Scientist: The target is a DUF2958 domain-containing protein from Mucilaginibacter, possibly just one domain of it: MENKYPKLFTDEQFSKLIENGSDNSFEKDYPPVVKLFMTNTLCTWLISELDPGYPEIAFGLCDLGMGFPEMGSVSIQKLLDAEDFWRCIKRDNFFEGNYPLSVYAYAARRDEAITENETALKNAAKALKL

The starting design is a 92-residue minibinder: VNIDNVKRVIEKAIRALALEAAALPGDGTATATLLAKADDASAFNDDFQDQVRDIIESAVEGLDDGDLESVEYDLEVDPETGSLIITIRITA

Here is the predicted structure of the unmutated complex.
């Protein structure tokens, strides 16, 4: 499948996201592959899967900066349609997803925001017995 | 729209929500919002939505540590995009 969102995903990231979203693996709690954010806002998304039939639909962890990060789906096209002169969707090129998505979700719920703090993530993994 | 893909995402979300709700201090409530897309919004008719409700209820029934206090869900077709919005709330 050709990369439908080359602004946001590398070809390798796009392929991994589609692979994770396909029903071919018995492992279901994938690490986030990419971190997206909107400039000049507190909005952040950790994305672990794309729907292979409708790659616009992403699954991950959403933090809109209101203290209630939540796991769920988001439309990539809706994010791009929300851009304006000051607020653009960008990829964090330094992000590495070293824990399953559920670990990030647990840590984010406790911190009231998405965190990459290693201590918080290790504590979350221990609490979930991962 | 592929109902099997919707089922897979719902099952994944419910498993994660149940773990989050049971592991959190305090009231133990966790929520997820899921989206499904189709070429035509008419695909999200009453029969399709009933199938989604059955998937949610079956996934909750299949939880190994399912001493959940409540599971609430809502389905809505977004009039602007034609997508199906699935909201699931789990309290443990």

Where does it sit?

Colleague: All the structures and binding changes here are computed, with nothing measured in the lab. The binder's first strand pairs with the target strand at S73, while its first helix runs from the target's G21 and E49 across F59 and M71 to Y106. The loop after that helix meets the target's R109, and the loop after the strand meets its Y54 and E56. Each mutant is compared with the working design, the best so far, beginning with this one.

Scientist: What does V1M+L34R do?

Colleague: It is predicted to weaken binding. The binder's V1, at the chain's tip, made a backbone hydrogen bond to the target's Y54, and its strand residue L34 lay against F59 and G72. The mutant adopts a different pose, with both new residues on the target's F26. A charge may suit that nonpolar patch poorly, but the two mutations can't be separated.

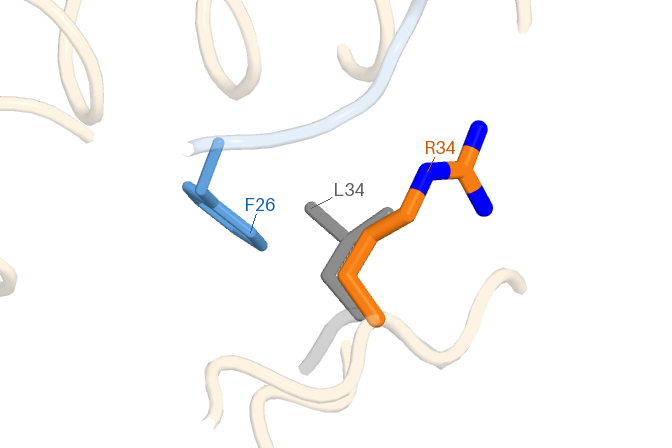
L34R near the target's F26, with the old binder laid onto the new pose; in close-ups the old side chain is gray, the new one orange and target residues blue. Throughout, dashed lines are the polar contacts of just the one model drawn; the text goes by what most predictions agree on, which may be fewer bonds.

Scientist: How about S83F?

Colleague: That is predicted to strengthen binding, and it becomes the working design. Serine on the binder's third strand had no lasting contact, whereas phenylalanine reaches the target's E56, I57 and S75. The binder's T81 also settles against the target's K78, and its K37 stops packing on E56 but keeps their salt bridge. The ring probably helps by covering surface that serine couldn't reach.

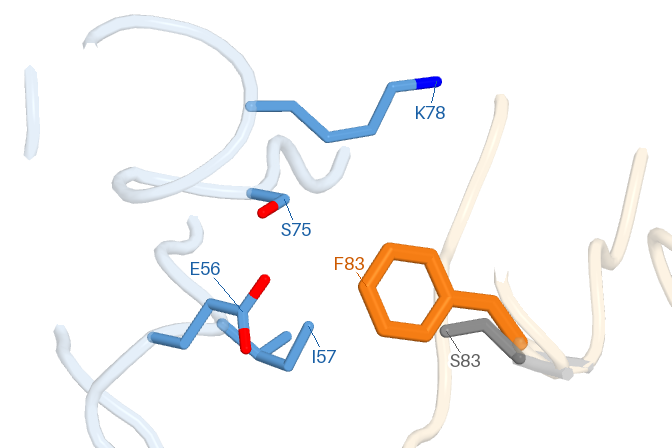
S83F with the target's E56, I57, S75 and K78.

Scientist: And L24F, in the loop after the first helix?

Colleague: It is predicted to weaken binding greatly. Leucine rested against the target's R109, but phenylalanine finds no stable partner and the binder docks differently. Both are hydrophobic, so the shape of the side chain may matter here.

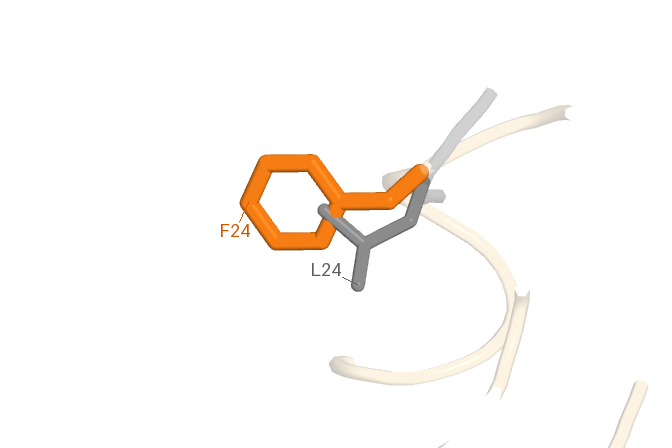
L24F, with the old binder laid onto the new pose and no target residue close enough to draw.

Scientist: What happens with K37Y?

Colleague: The prediction is much weaker binding. This binder loop lysine lay along the target's Y54 and I57 and formed a salt bridge with E56. Tyrosine keeps only the Y54 contact. The binder's F83 now touches Y54 too, but its V1 and D39 lose their hydrogen bonds to that residue. I infer that the charge pair helps hold this corner together.

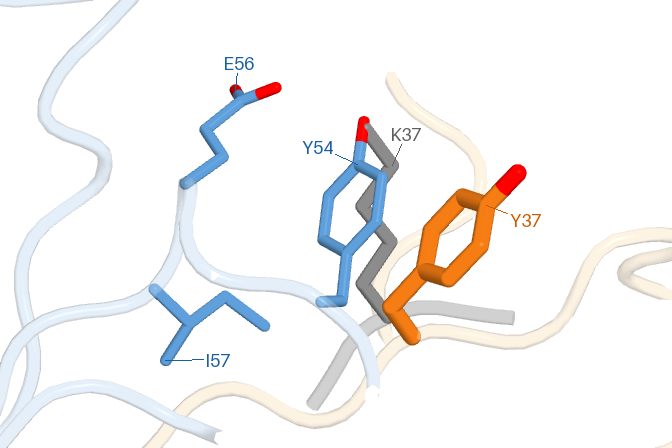
K37Y with the target's Y54, E56 and I57.

Scientist: What about L24Q?

Colleague: Binding is predicted to weaken sharply. Glutamine loses leucine's contact with the target's R109, and the pose changes again. With an aromatic and a polar replacement behaving alike, leucine's branched, nonpolar shape seems important, either for touching the target or for setting the loop.

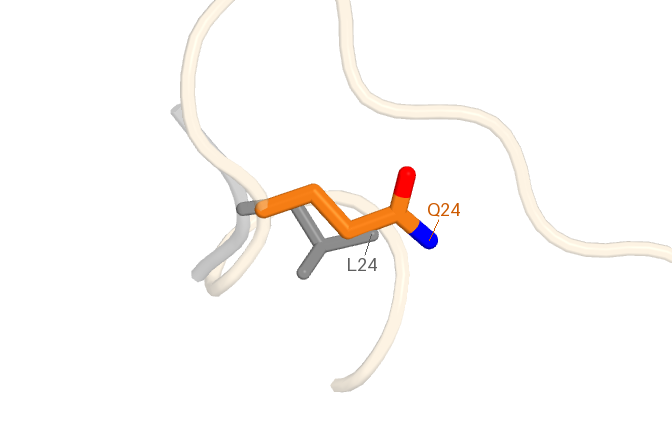
L24Q, with the old binder laid onto the new pose and no target residue within drawing range.

Scientist: How does L35F+A38E fare?

Colleague: The pair is predicted to weaken binding. On the binder's first strand, F35 keeps leucine's contacts with the target's I57, S73 and V74, including the backbone hydrogen bond to S73, and adds S75. Loop position 38 only grazes the target's Y54 either way. Elsewhere, binder R8 gains target N24, but binder V1, K37 and T81 lose their contacts with Y54, I57 and K78, respectively. The ring might crowd its neighbours, though the glutamate could also be responsible.

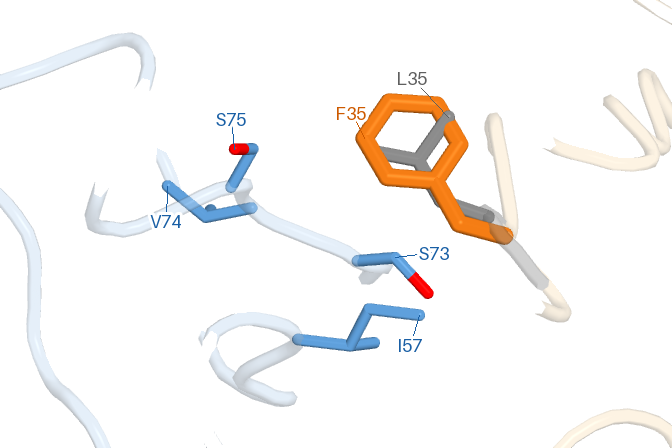
L35F with the target's I57, S73, V74 and S75.

Scientist: What does A30L change?

Colleague: Predicted binding stays about the same. Alanine on the binder's first strand hardly reached the target's R109, while leucine leans on it. The binder's E20 gains a salt bridge to R109, but its T29 loses a backbone hydrogen bond there. These may cancel out, and the mutation isn't kept.

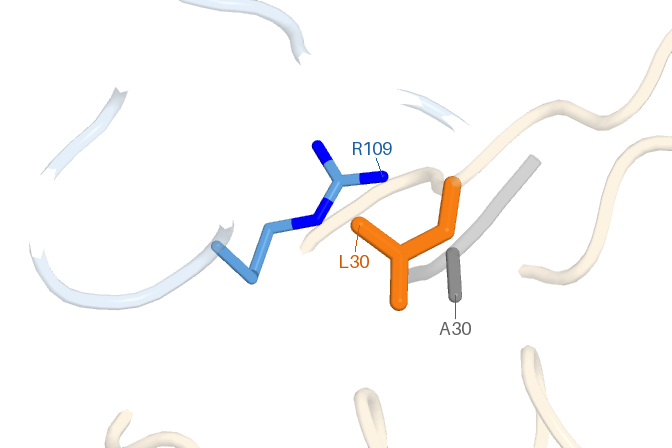
A30L with the target's R109.

Scientist: And K37M+F83L?

Colleague: Together they are predicted to weaken binding severely. No reliable pose emerges, so there are no new contacts to read. Methionine can't form lysine's salt bridge with the target's E56, and leucine replaces the ring that covered E56, I57 and S75. Either change could contribute.

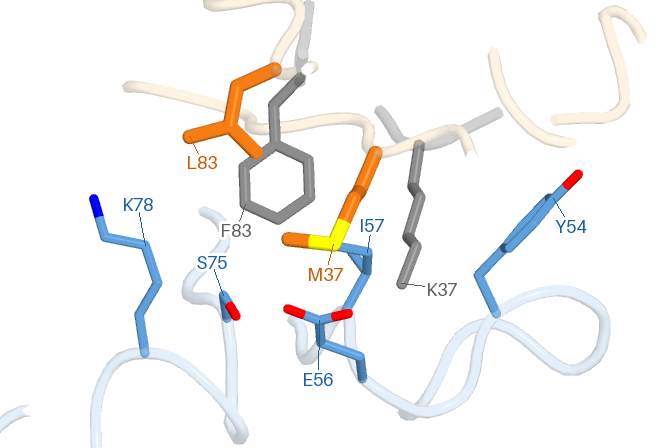
K37M+F83L laid onto the earlier design's pose, with the target's Y54, E56, I57, S75 and K78.

Scientist: What about D27Q, in the loop before the first strand?

Colleague: It leaves predicted binding essentially unchanged. Neither side chain holds a contact with the target, which may be why the charge matters little. The binder's K12 loses its hydrogen bond to the backbone of the target's K28, without evident cost. The working design keeps D27.

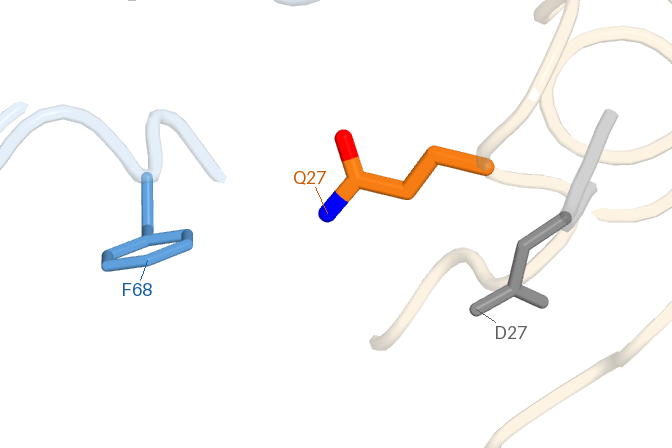
D27Q with the target's F68.

Scientist: How does L35M compare?

Colleague: It comes out about level in predicted binding. Methionine covers the target's I57, S73 and V74 just as leucine does and preserves the backbone hydrogen bond to S73. A flexible hydrophobic chain apparently serves equally well, and L35 stays.

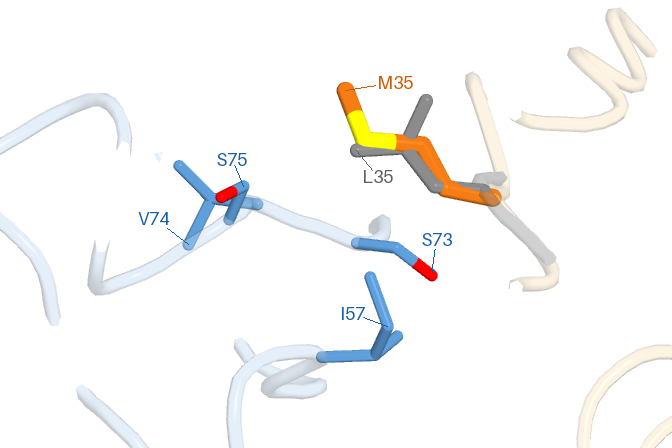
L35M with the target's I57, S73, V74 and S75.

Scientist: What comes of A30Q+K37W?

Colleague: This mutant is predicted to weaken binding substantially. Q30 packs against the target's R109 and hydrogen bonds to it, while W37 keeps Y54 but loses I57 and the E56 salt bridge. The binder's R8, E11 and F83 pick up contacts, but its V1, T29 and D39 lose backbone hydrogen bonds. The resemblance to K37Y makes me suspect position 37, though neither mutation is tested alone.

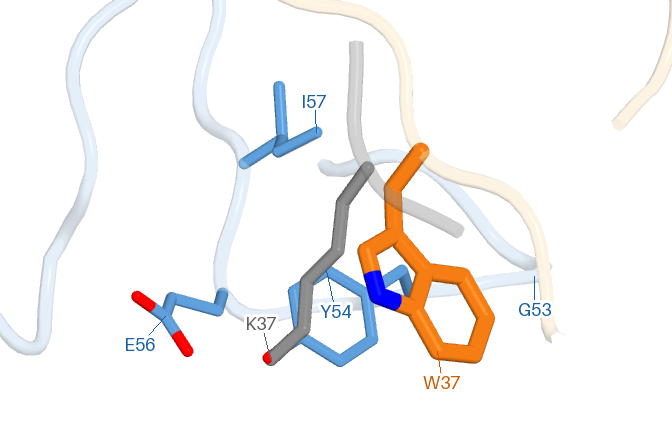
K37W with the target's G53, Y54, E56 and I57.

Scientist: And T29Y+T31R, both on the first strand?

Colleague: There is little predicted change in binding. Y29 keeps the backbone hydrogen bond to the target's R109, and R31 adds a salt bridge to threonine's contact with E70. Both reach the target's F68, and binder R8 packs against target D23. The contacts don't explain why this brings no gain, although exposed salt bridges often contribute little because water competes for them. Both threonines stay.

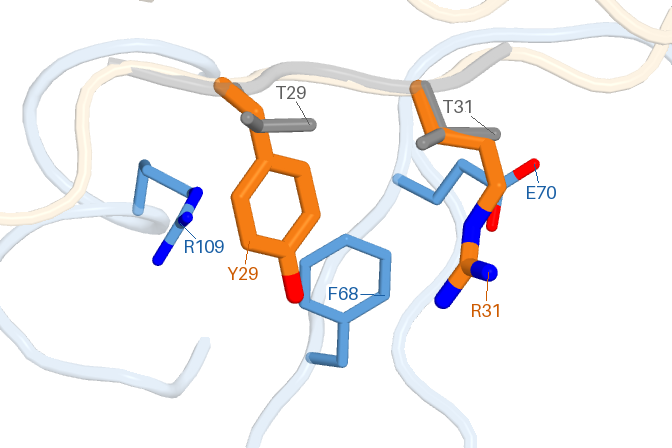
T29Y+T31R with the target's F68, E70 and R109.

Scientist: What does K12G do to the first helix?

Colleague: It is predicted to weaken binding markedly. Lysine formed a salt bridge with the target's E49 and a hydrogen bond to the backbone of K28, and glycine supplies neither. The binder's R8 now touches the target's N24 and K28, bringing positive charges close together. Glycine also tends to destabilize helices, which may add to the loss.

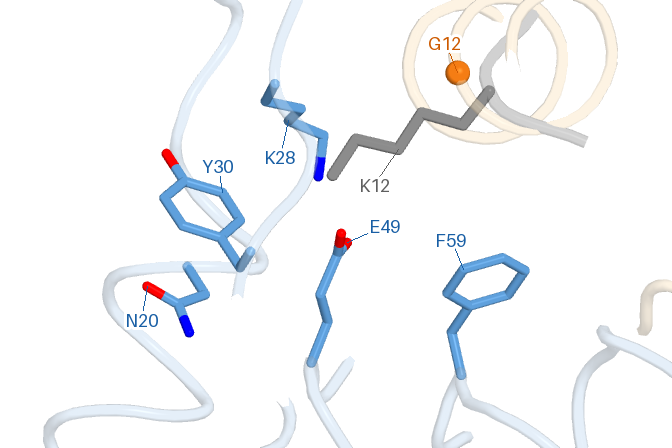
K12G with the target's N20, K28, Y30, E49 and F59.

Scientist: How about N5R+E20L, in the same helix?

Colleague: The combination is predicted to strengthen binding, and it joins S83F in the working design. N5 only brushed the target, but R5 packs against G21 and D51, hydrogen bonds to the G21 backbone and forms a salt bridge with E49. It takes over the G21 and E49 contacts from the binder's R8, which now hydrogen bonds to the target's N24, while binder E11 meets target F26. At the helix's other end, E20 touched just the target's A105, whereas L20 also covers Y106 and L128. A positive charge near acids and a leucine on a nonpolar patch both make chemical sense, but the credit can't be divided.

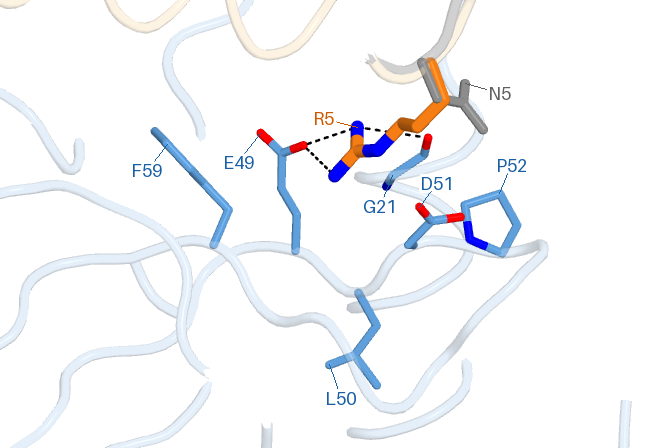
N5R with the target's G21, E49, L50, D51, P52 and F59.

Scientist: What happens with P25Y?

Colleague: Binding is predicted to weaken. This binder loop proline sits against the target's R110, and tyrosine keeps that contact and adds a hydrogen bond, so the contacts don't account for the drop. Perhaps proline's rigidity helps shape the loop. P25 stays.

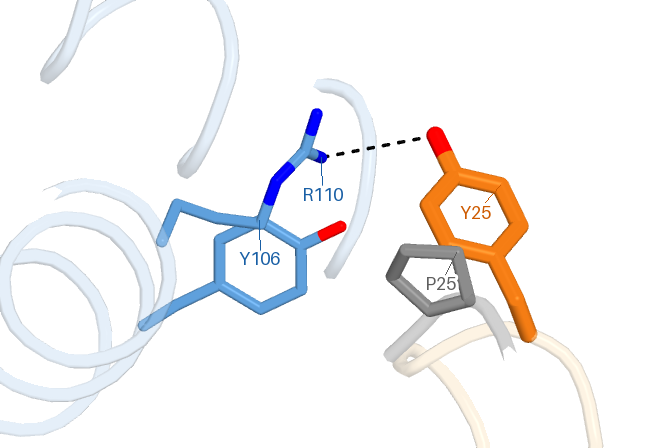
P25Y with the target's Y106 and R110.

Scientist: And L20K?

Colleague: It is predicted to weaken binding drastically, with no trustworthy pose left. Leucine covered the target's A105, Y106 and L128, and lysine would bring a charge to that nonpolar patch. Since the earlier glutamate did allow a pose, the sign may matter too, with the target's R109 and R110 nearby.

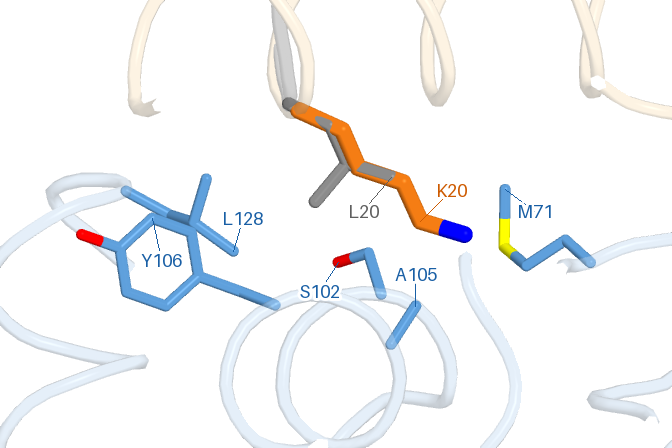
L20K laid onto the earlier design's pose, with the target's M71, S102, A105, Y106 and L128.

Scientist: What about R15Q, midway along the first helix?

Colleague: Much weaker binding is predicted. Arginine lay against the target's F26 and E27, and glutamine holds neither. The binder's R5 also loses its packing on G21 and its salt bridge to E49, and its R8 stops packing on N24. A long, positive side chain suits an aromatic ring beside an acid, and may steady the whole helix against the target.

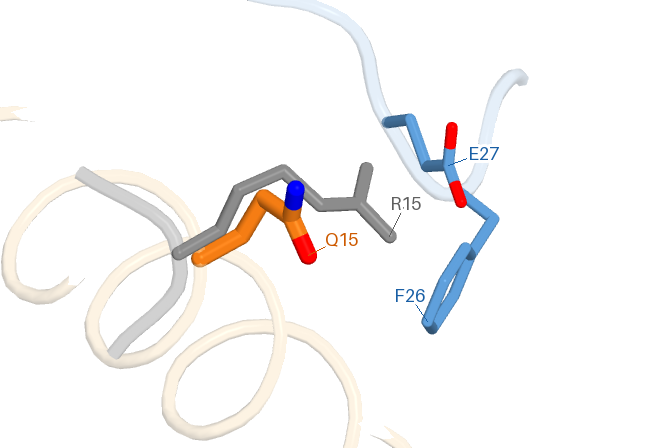
R15Q with the target's F26 and E27.

Scientist: How does K37L fare?

Colleague: It is predicted to weaken binding heavily. Leucine gives up the target's Y54, I57 and E56 and touches L64 instead, while the binder's R5 loses G21 and E49, suggesting that the binder has shifted. Every mutant replacing this lysine does far worse, whether the substitute is aromatic or aliphatic, which points to its charge as the likely need.

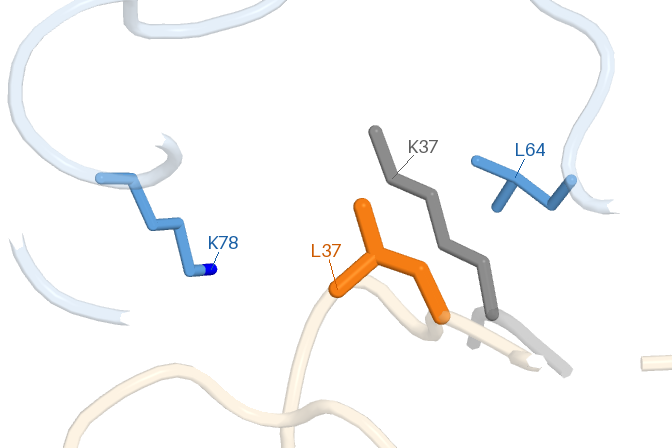
K37L with the target's L64 and K78, the old binder laid onto the new pose.

Scientist: And R15M+T31Y?

Colleague: The prediction is a large weakening of binding. M15 keeps the target's F26 but loses E27, while Y31 lies on E70 as threonine did. The binder's V9, K12 and P25 also stop packing against F59, E49 and R110, respectively. Given R15Q, losing the arginine is a plausible cause, though a contribution from tyrosine can't be excluded.

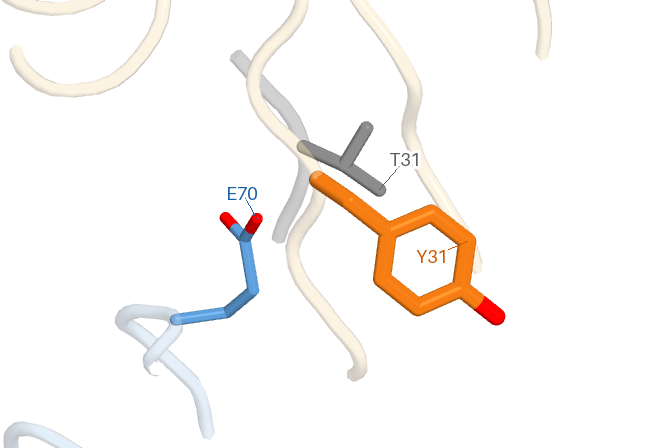
T31Y with the target's E70.

Scientist: Which design comes out best overall?

Colleague: The one carrying N5R+E20L+S83F. It is predicted to bind far more strongly than the starting design, with a confidently modelled interface: VNIDRVKRVIEKAIRALALLAAALPGDGTATATLLAKADDASAFNDDFQDQVRDIIESAVEGLDDGDLESVEYDLEVDPETGFLIITIRITA

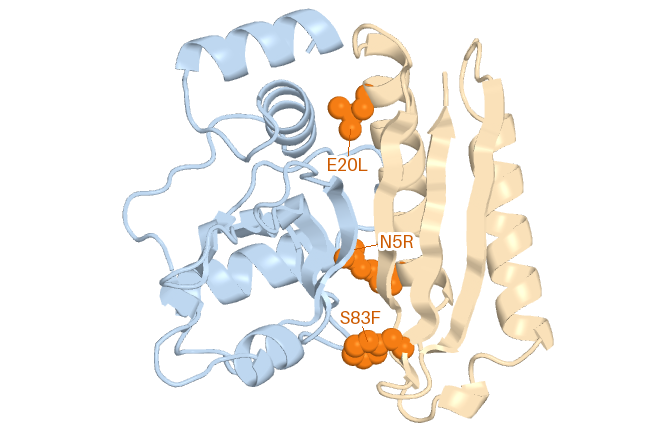
The whole final complex, with the target pale blue, the binder pale orange and side chains that differ from the start as orange spheres.

Scientist: So what does this target want from a binder?

Colleague: The predictions favor long, positive side chains facing its acidic residues: binder K37 at E56, K12 at E49, and R15 beside F26 and E27. They also favor the binder's F83 over the target's I57 and S75, and, as a pair, R5 near E49 with L20 on the patch formed by A105, Y106 and L128.

The binder's first strand stays paired with the target's S73 through T33 and L35, with L34 on the target's F59 and either leucine or methionine at binder position 35. In the loop facing the target's R109 and R110, the predictions prefer L24 and P25.

They argue against uncharged replacements at binder positions 12, 15 and 37, lysine at 20, phenylalanine or glutamine at 24, and tyrosine at 25. Binder positions 27 and 29 to 31 tolerate some changes, but the extra contacts made from that stretch bring no predicted gain.